The starting design was an antibody Fv modeled against a DUF448 domain-containing protein from Oceanidesulfovibrio. All structures and changes in binding described here were computed, and none was checked by experiment.

Target sequence: MHDDARAETKRRVPERTCTVCRAKRPKSELLRFVAGEDGLVPDPKQILPGRGCYVCLHGECKSQLRQGHCRPRKRRG

Starting design: VH: QVQLQQSGGGSVKPGGSLKLSCSASGFTFSSIYMSWVRQTPEKRLEWVASMYSERNLEYPDTVKGRFTISRDTVKNIVYLQMSSLRSEDTAMYYCVRMILERSYWGQGTTVTVSS VL: DVLLTQTPLSLPVSLGEQASISCRSSQSDEDGKYFFTLEWYLQKPGQSPKLLIYKVSDRESGVPDRFSGSGSGTDFTLKISRVEAEDLGIYYCFQWSQFPFTFGGGTKLEIK

Predicted structure:
């Protein structure tokens, strides 16, 4: 009898990459913004639709955030 | 030019309702917060509603269940429907477009709730 | 909720004098939330509030460099190096890093 169910599902804390320093961190350690054509909009609950970007709560990353950090990356055509 | 032109204020008795309007020009409602902020007679500023999309609405507990923010993306108008009004809702109401590096405020609309 | 406490409530100054206004938050800014959405507004008599400072210390376009913002943790400051008549009015700090969004109680800058 194979026992796959014994692994009590431990919830994985979702992780995201800081757009400034590129570190992966739990979402609770990050600020989320939604980037539009006109500027950044804070997303305190991390629930707004659209492409978002994340920046570390601690350290210097948030002071280095510029609008360009949250633009969609170009894809190779 | 970004402009926010407000209308719809007035006087009502407690328990009454009003709907405020905010006509926007110079931008569309994509990827922005439209908000309502009120200024009491004591000059306190209080945030009372924000809307990013029809599914992303936020209110403080003081008005939740009584106030509803909505919009018409064709006419480019934001609304604040206020019901079950109380005397403490008496204020100048501002429509605000919020972006991290900028904010734009309407001219304000007075709401008076008194017997 | 984040409570923002401004002091003083009233600040009489002479023209040309330096002014300093304090905003203290009920929550620590060591989490960094207020660097992006801690703002200062000026409301001149008969006008709507206007943004002066965003991200704690960045001046909005057209704001004179005599205005400077600073702070970290729970303590934030707006300084006006030489007060001019056009600077008179009520100053508010504001945060929109978390709901509910909150304003400070205001500081009235007025002539002695």
């Amino acid at each position: 009898m194979h026992d796959d169910a014994r692994a009590e599902t431990k919830r994985r804390v979702p992780e995201r990459t800081c757009t400034v320093c590129r570190a992966k961190r739990p979402k609770s350690e990050l600020l989320r913004f939604v980037a539009g054509e006109d500027g950044l909009v804070p997303d305190p609950k991390q629930i707004l639709p659209g492409r978002g970007c994340y920046v570390c709560l601690h350290g210097e990353c948030k002071s280095q955030l510029r609008q360009g950090h949250c633009r969609p990356r170009k894809r190779r055509g | 030019q970004v402009q926010l032109q407000q209308s719809g204020g007035g006087s009502v008795k407690p328990g009454g309702s009003l709907k405020l309007s905010c006509s926007a020009s110079g931008f569309t409602f994509s990827s922005i917060y439209m908000s309502w902020v009120r200024q009491t007679p004591e000059k306190r500023l209080e945030w009372v509603a924000s809307m990013y999309s029809e599914r992303n609405l936020e209110y403080p507990d003081t008005v939740k269940g009584r106030f509803t923010i909505s919009r018409d993306t064709v006419k480019n108008i934001v609304y604040l429907q206020m019901s079950s009004l109380r005397s403490e809702d008496t204020a100048m109401y501002y429509c605000v477009r919020m972006i991290l590096e900028r904010s734009y405020w309407g001219q304000g609309t007075t709401v008076t709730v008194s017997s | 909720d984040v409570l923002l406490t401004q002091t003083p409530l009233s600040l009489p100054v002479s023209l040309g004098e330096q002014a300093s206004i304090s905003c203290r938050s009920s929550q620590s800014d060591e989490d960094g939330k207020y660097f992006f959405t801690l703002e200062w507004y000026l409301q001149k008599p008969g006008q709507s509030p206007k943004l002066l400072i965003y991200k704690v210390s960045d001046r909005e376009s057209g704001v004179p460099d005599r205005f400077s913002g600073s702070g970290s943790g729970t303590d934030f400051t707006l300084k006006i190096s030489r007060v001019e008549a056009e600077d008179l009015g009520i100053y508010y700090c504001f945060q929109w890093s978390q709901f509910p969004f909150t304003f400070g109680g205001g500081t009235k800058l007025e002539i002695k």

Numbering is sequential along each chain. Antibody residues carry the prefix VH or VL, and all others belong to the target.

In CDR-H1 and CDR-H2, VH Tyr33 and VH Tyr52 lay against Val41 and Leu48, and VH Glu58 formed a salt bridge with Lys45. In CDR-H3, VH Arg97 paired with Asp38, and VH Leu100 made a backbone-to-backbone hydrogen bond with Leu40. VL Phe36 covered Leu31, Phe33, Lys62 and Leu65, while VL Thr37 and VL Trp96 met Pro42. Each mutant was made from, and compared with, the best design so far, called the parent sequence.

Changing VH Tyr52 to Lys and VH Ser53 to Asp in CDR-H2 was predicted to be highly damaging. The tyrosine had rested on Val34, Val41, Leu48 and Pro49, whereas the serine had no stable contact. The mutant could not be placed reliably on the target, possibly because charged groups suited this nonpolar patch poorly. The parent sequence was kept.

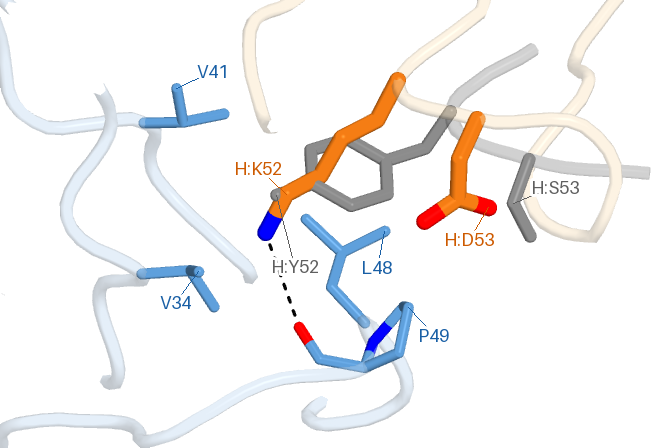
VH Tyr52 to Lys and VH Ser53 to Asp near Val34, Val41, Leu48 and Pro49, with old side chains gray, new ones orange and target residues blue. The close-ups each come from a single predicted structure, whose polar contacts are dashed; the text goes by what most predictions agree on, which may be fewer bonds.

The mutant combining VH Leu100 to Phe with VL Phe101 to Tyr greatly underperformed in silico and was discarded. The leucine had packed against Leu40, and the CDR-L3 phenylalanine had only grazed Pro44. Both edits added bulk, but with no dependable binding mode the cause remained unclear.

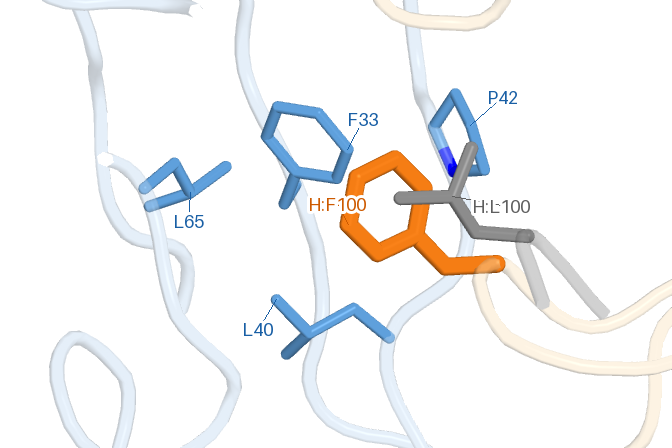
VH Leu100 to Phe near Phe33, Leu40, Pro42 and Leu65.

VH Asn56 to His, in CDR-H2, was predicted to strengthen binding. The asparagine had touched only Leu48, whereas the histidine spanned Ile47, Leu48 and Pro49 and hydrogen-bonded to the Ile47 backbone. VH Tyr52 also gained a bond to the Pro49 backbone, and VH Leu100 reached Phe33. A flat ring with polar nitrogens probably suited a loop offering both nonpolar side chains and exposed backbone. This mutant became the parent sequence.

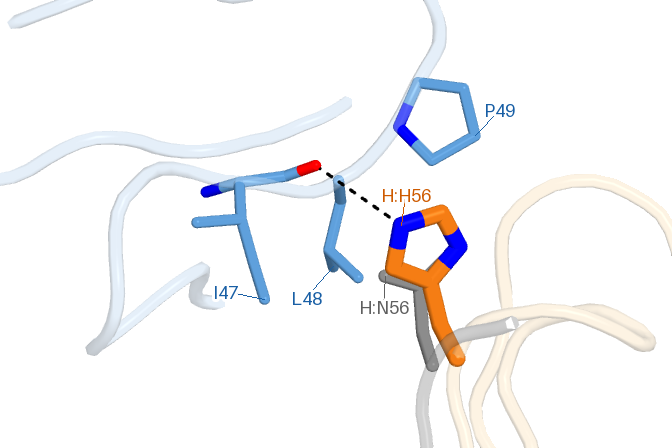
VH Asn56 to His beside Ile47, Leu48 and Pro49.

Together, VH Ile99 to Leu, VH Leu100 to Ile and VL Ser97 to Ile were predicted to be advantageous, and all three were carried forward. The CDR-H3 edits preserved the existing contacts, with Asp38 and Gly39 for the first and Phe33, Leu40 and Pro42 for the second. In CDR-L3, where the serine had scarcely reached Pro44, VL Ile97 packed against Leu31, Pro42 and Pro44. VH Arg102 also gained a hydrogen bond to Gln67. Added nonpolar burial was a plausible explanation, although no edit was tested alone.

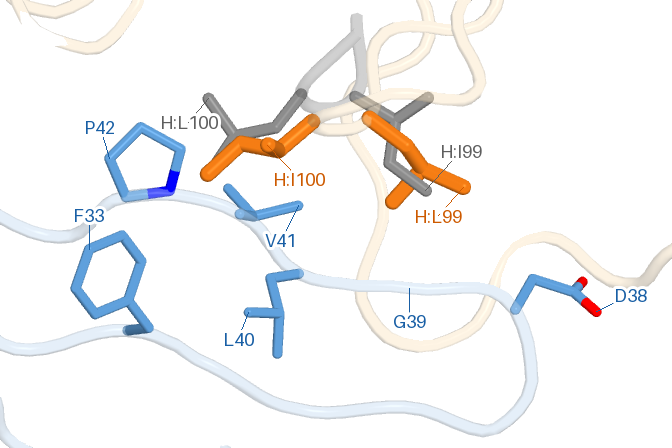
VH Leu100 to Ile and VH Ile99 to Leu beside Phe33, Asp38, Gly39, Leu40 and Pro42.

VH Ser31 to Asn, in CDR-H1, was predicted to be tolerated without benefit. The serine had skimmed Val34, Ala35, Gly36 and Val41, while the asparagine packed on Val34 and bonded to the Ala35 backbone. The new bond may only have replaced one to water. The edit was not retained.

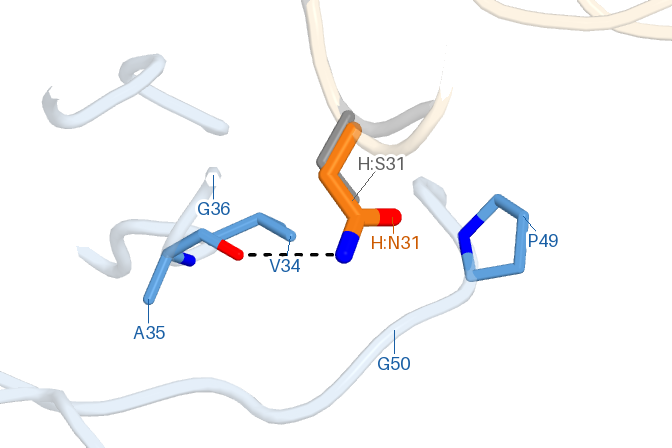
VH Ser31 to Asn near Val34, Ala35 and Gly36.

With VH His56 to Leu and VL Trp96 to Tyr, the antibody was predicted to bind much more weakly, so the parent sequence stood. The leucine kept only Pro49, giving up Ile47, Leu48 and a hydrogen bond that it could not form. The tyrosine still met Pro42. Elsewhere, VH Tyr52 lost Val34, VH Arg102 lost Gln67 and VL Ile97 lost Leu31. The result fitted the earlier benefit of histidine, though the smaller CDR-L3 ring may have contributed.

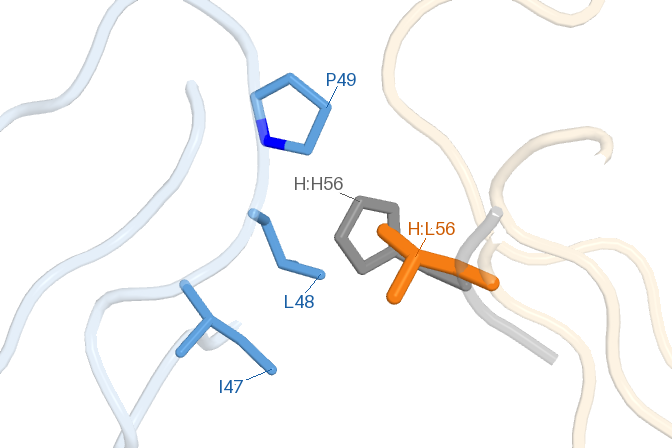
VH His56 to Leu beside Ile47, Leu48 and Pro49.

A mutant carrying VH Arg102 to Asn, VL Phe36 to Lys and VL Lys55 to Gln fell far short of the parent sequence in silico and was dropped. The asparagine lost the bond to Gln67, while the CDR-L2 glutamine preserved one to the Leu65 backbone. In CDR-L1, VL Lys36 left Leu31 and Phe33 for Val55 and Lys62. VL Ile97 also lost Pro42 and Pro44, and VH Tyr52 lost Val34. Replacing an aromatic ring on a hydrophobic patch with a charge was a likely, but unisolated, cause.

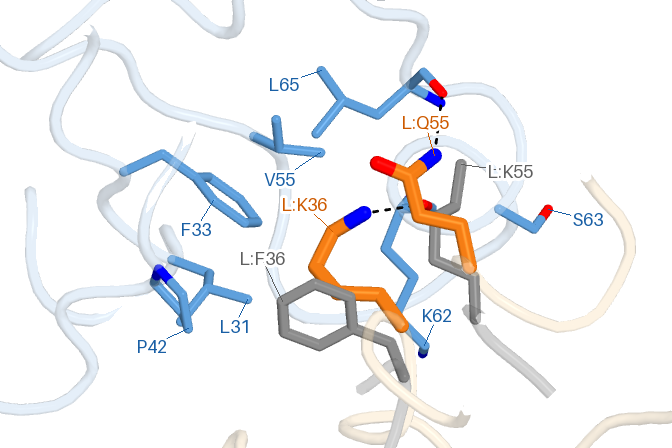
VL Phe36 to Lys and VL Lys55 to Gln near Leu31, Phe33, Val55, Lys62 and Leu65.

VH Arg102 to Lys left predicted binding essentially unchanged and was not adopted. The lysine kept the positive charge and traded the hydrogen bond to Gln67 for one to the Asp38 backbone, suggesting that either partner would serve.

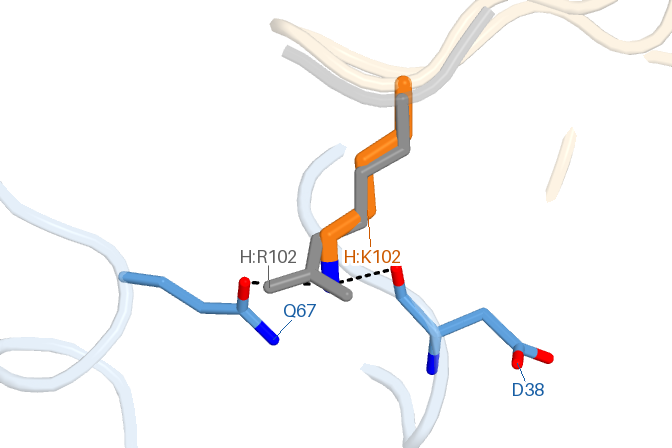
VH Arg102 to Lys near Asp38 and Gln67.

Combining VH Ser31 to Asp, VH Tyr52 to Phe and VH Ile100 to Leu was predicted to weaken binding. The aspartate touched Val34. The phenylalanine retained the tyrosine's packing but, lacking a hydroxyl, lost the bond to the Pro49 backbone. The leucine no longer reached Pro42, and contacts from VH Arg102 to Gln67 and VL Ile97 to Leu31 disappeared. These losses may have added up, and none of the edits was kept.

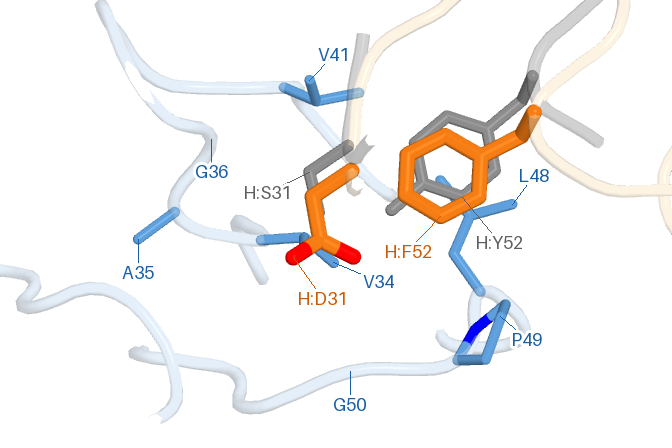
VH Tyr52 to Phe and VH Ser31 to Asp near Val34, Val41, Leu48 and Pro49.

VH Arg102 to Asn with VL Lys33 to Met performed on a par with the parent sequence in silico and did not replace it. The asparagine bonded to the Asp38 backbone instead of Gln67. The CDR-L1 methionine gave up the lysine's contact with Leu57, and VL Ile97 lost Leu31. Tolerance of VH Asn102 here suggested that the large decline in its earlier combination arose mainly from the accompanying VL edits.

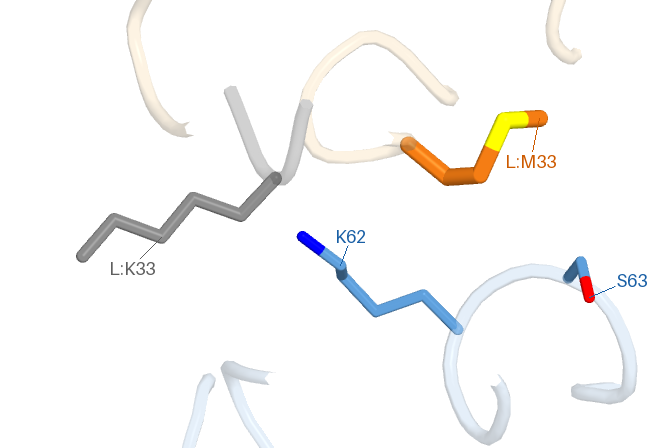
VL Lys33 to Met near Lys62 and Ser63, with the old binder overlaid on the new pose.

The edits VH Leu99 to Val, VH Ile100 to Phe and VL Asp31 to Thr jointly underperformed in silico and were set aside. The shorter valine kept Gly39 but lost Asp38. The phenylalanine held Leu40 yet exchanged Phe33 and Pro42 for Leu65, perhaps because a rigid ring could not occupy the isoleucine's space. The threonine, like the aspartate, only brushed Leu57 and His58. VH Tyr52 again lost Val34.

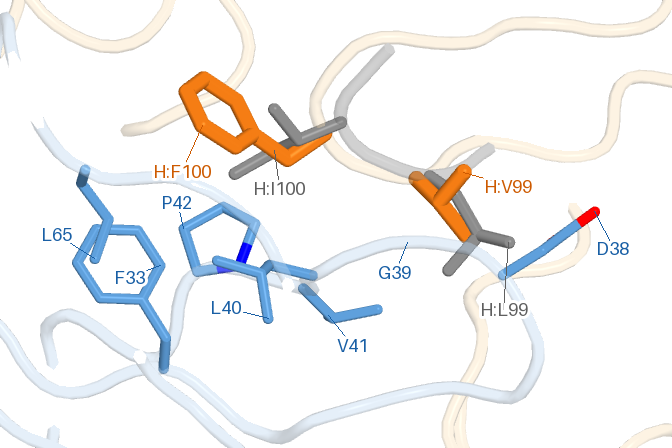
VH Ile100 to Phe and VH Leu99 to Val near Phe33, Asp38, Gly39, Leu40, Pro42 and Leu65.

VL Lys55 to Arg was predicted to be neutral, leaving the parent sequence in place. Arginine, another long hydrogen-bond donor, maintained the bond to the Leu65 backbone. VH Arg102 lost Gln67 at no apparent cost.

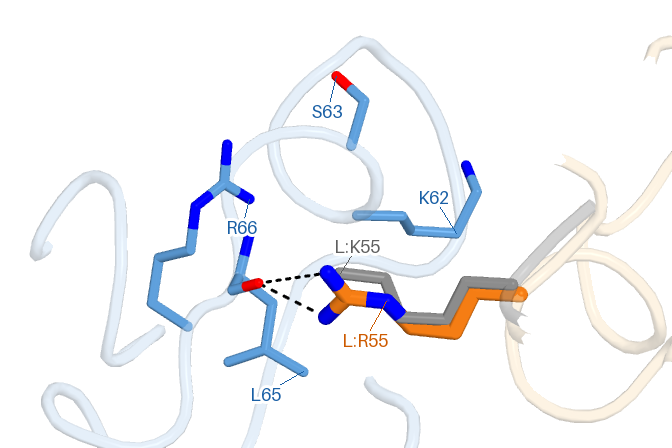
VL Lys55 to Arg near Lys62, Ser63, Leu65 and Arg66.

VL Lys55 to Asn was predicted to be damaging and was rejected. The bond to Leu65 vanished, as did contacts from VH Tyr52 to Val34, VH Arg102 to Gln67 and VL Ile97 to Pro44, although VH Glu58 regained its salt bridge with Lys45. Because lysine, arginine and glutamine had all reached the Leu65 backbone, asparagine was probably too short.

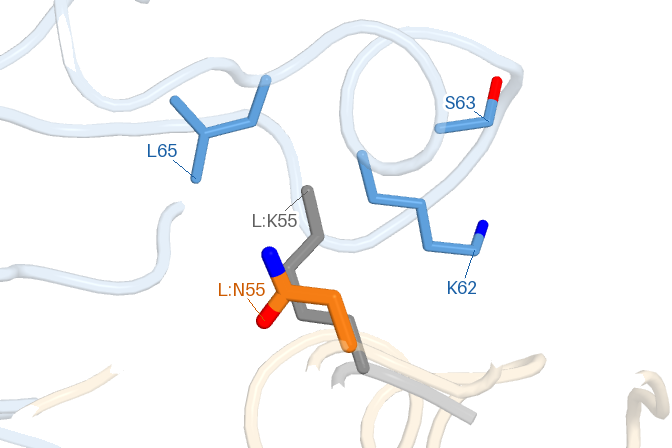
VL Lys55 to Asn near Lys62, Ser63 and Leu65.

The CDR-L1 mutant with VL Tyr34 to Leu and VL Thr37 to Val was predicted to bind more tightly and became the parent sequence. Neither VL Tyr34 nor its replacement made a lasting target contact. The valine met Pro42 as the threonine had, with a methyl in place of the hydroxyl, which may have better matched the nonpolar proline. VL Lys55 added a bond to the Lys62 backbone, and VL Trp96 reached Val41. The contributions of the two edits were not separated.

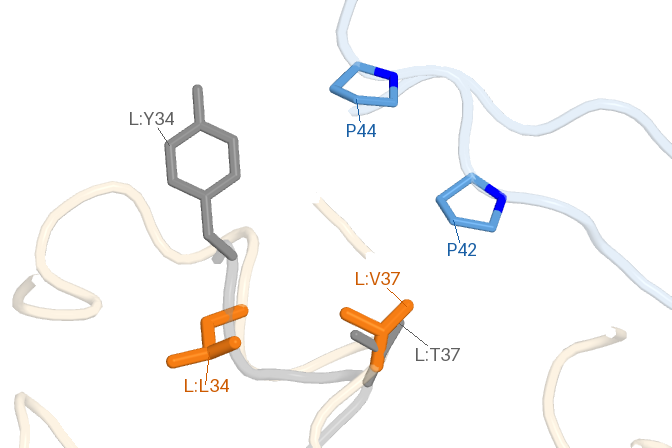
VL Thr37 to Val and VL Tyr34 to Leu near Pro42 and Pro44.

On this background, VH Ser31 to Asn again made no appreciable difference in silico and was left out. As before, it turned glancing contacts into packing on Val34 and a bond to the Ala35 backbone.

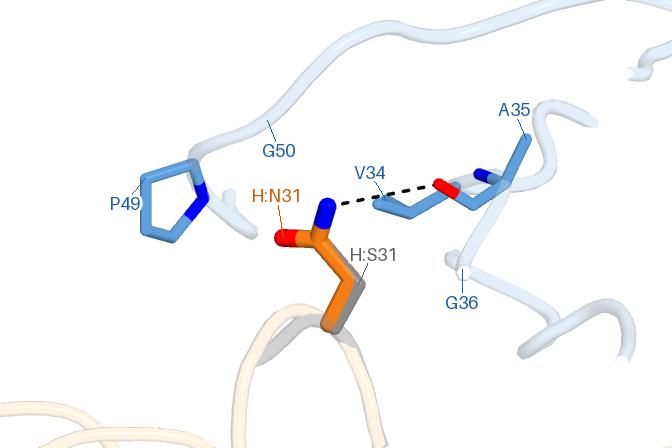
VH Ser31 to Asn beside Val34, Ala35 and Gly36.

VL Gly32 to Lys, in CDR-L1, was predicted to be tolerated but no better, and was not carried forward. The glycine had lain at the fringe of Leu57 and Lys62, and the lysine leaned on His58. A flexible, probably exposed side chain may have buried too little surface to matter.

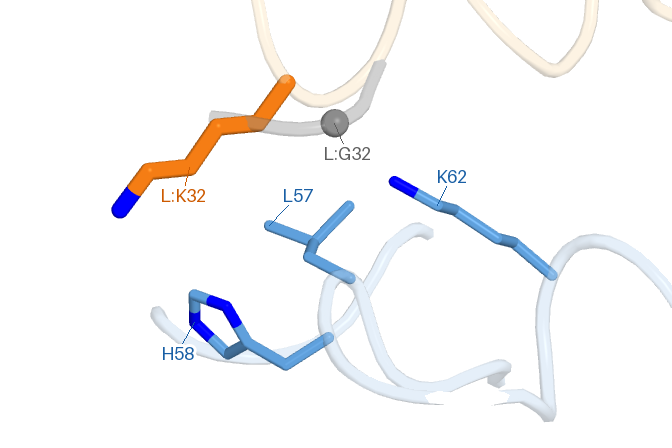
VL Gly32 to Lys near Leu57, His58 and Lys62.

VL Lys33 to Trp roughly matched the parent sequence in silico, which was retained. The lysine had touched Leu57, whereas the indole spread over Leu31, Phe33, Pro42, Asp43 and Pro44. However, VH His56 lost its packing and hydrogen bond with Ile47, and VL Phe36 lost Val55. These losses may have offset the local gain.

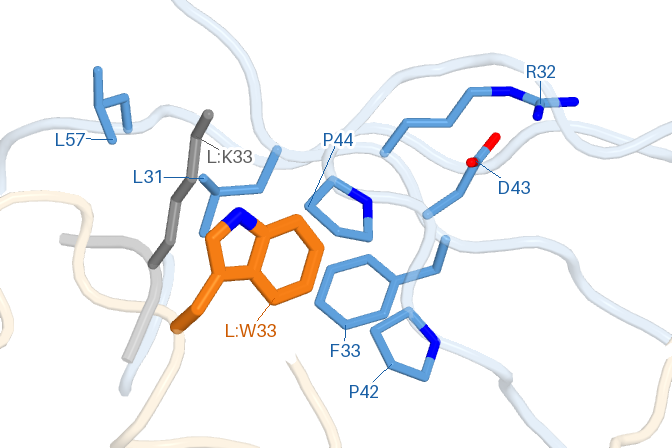
VL Lys33 to Trp near Leu31, Phe33, Pro42, Asp43, Pro44 and Leu57.

Introducing VH Tyr52 to Ile, VH Ile100 to Tyr and VH Glu101 to Leu was predicted to weaken binding sharply, and the mutant was discarded. VH Ile52 kept only Leu48, losing Val34, Val41 and Pro49, while VH Tyr33 and VH His56 both lost Leu48 and the histidine's bond to Ile47 broke. VH Tyr100 exchanged Pro42 for packing and a backbone bond at Leu65. VH Leu101, like the glutamate, hardly met Gln67. Disruption around CDR-H2 plausibly outweighed the new contacts.

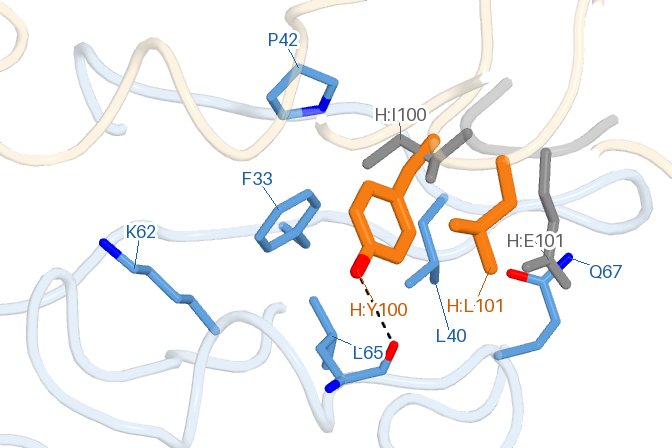
VH Ile100 to Tyr and VH Glu101 to Leu near Phe33, Leu40, Pro42, Leu65 and Gln67.

The best design carried VH Asn56 to His, VH Ile99 to Leu, VH Leu100 to Ile, VL Tyr34 to Leu, VL Thr37 to Val and VL Ser97 to Ile. It far outperformed the starting design in silico, and its interface was modeled with confidence.

Final design: VH: QVQLQQSGGGSVKPGGSLKLSCSASGFTFSSIYMSWVRQTPEKRLEWVASMYSERHLEYPDTVKGRFTISRDTVKNIVYLQMSSLRSEDTAMYYCVRMLIERSYWGQGTTVTVSS VL: DVLLTQTPLSLPVSLGEQASISCRSSQSDEDGKLFFVLEWYLQKPGQSPKLLIYKVSDRESGVPDRFSGSGSGTDFTLKISRVEAEDLGIYYCFQWIQFPFTFGGGTKLEIK

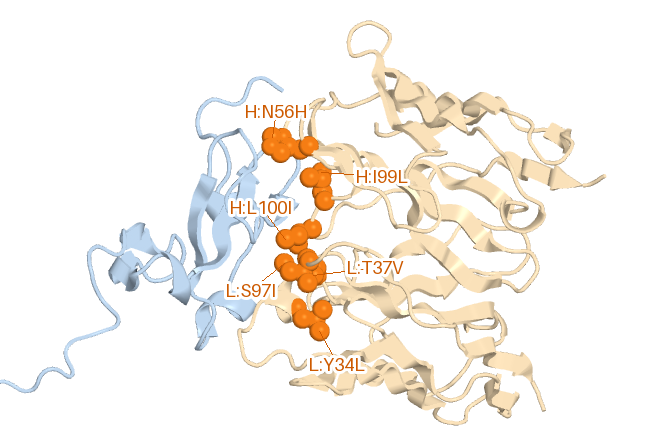
The whole final complex, with the target pale blue, the binder pale orange and side chains that differ from the start shown as orange spheres.

Overall, the predictions favored nonpolar coverage of the target combined with hydrogen bonds to its backbone. Around Val41 and the Ile47 to Pro49 loop, they favored rings able both to pack and to bond, namely VH Tyr52 and VH His56, supported by VH Tyr33. The surface formed by Leu31, Phe33, Leu40 and Pro42 suited aliphatic VH Ile100, VL Val37 and VL Ile97 alongside aromatic VL Phe36 and VL Trp96. A long donor such as VL Lys55 was preferred for the Leu65 backbone. VH Arg97 paired with Asp38 in both the starting and final designs but was never varied.

The predictions disfavored a short side chain in place of VL Lys55. They also disfavored mutants that removed the rings of VH Tyr52, VH His56 or VL Phe36, or put an aromatic in place of the aliphatic residue at VH position 100, although these edits always came with others. Edits at VH Ser31, VH Arg102, VL Gly32 and VL Lys33 brought no predicted gain, even when they added contacts.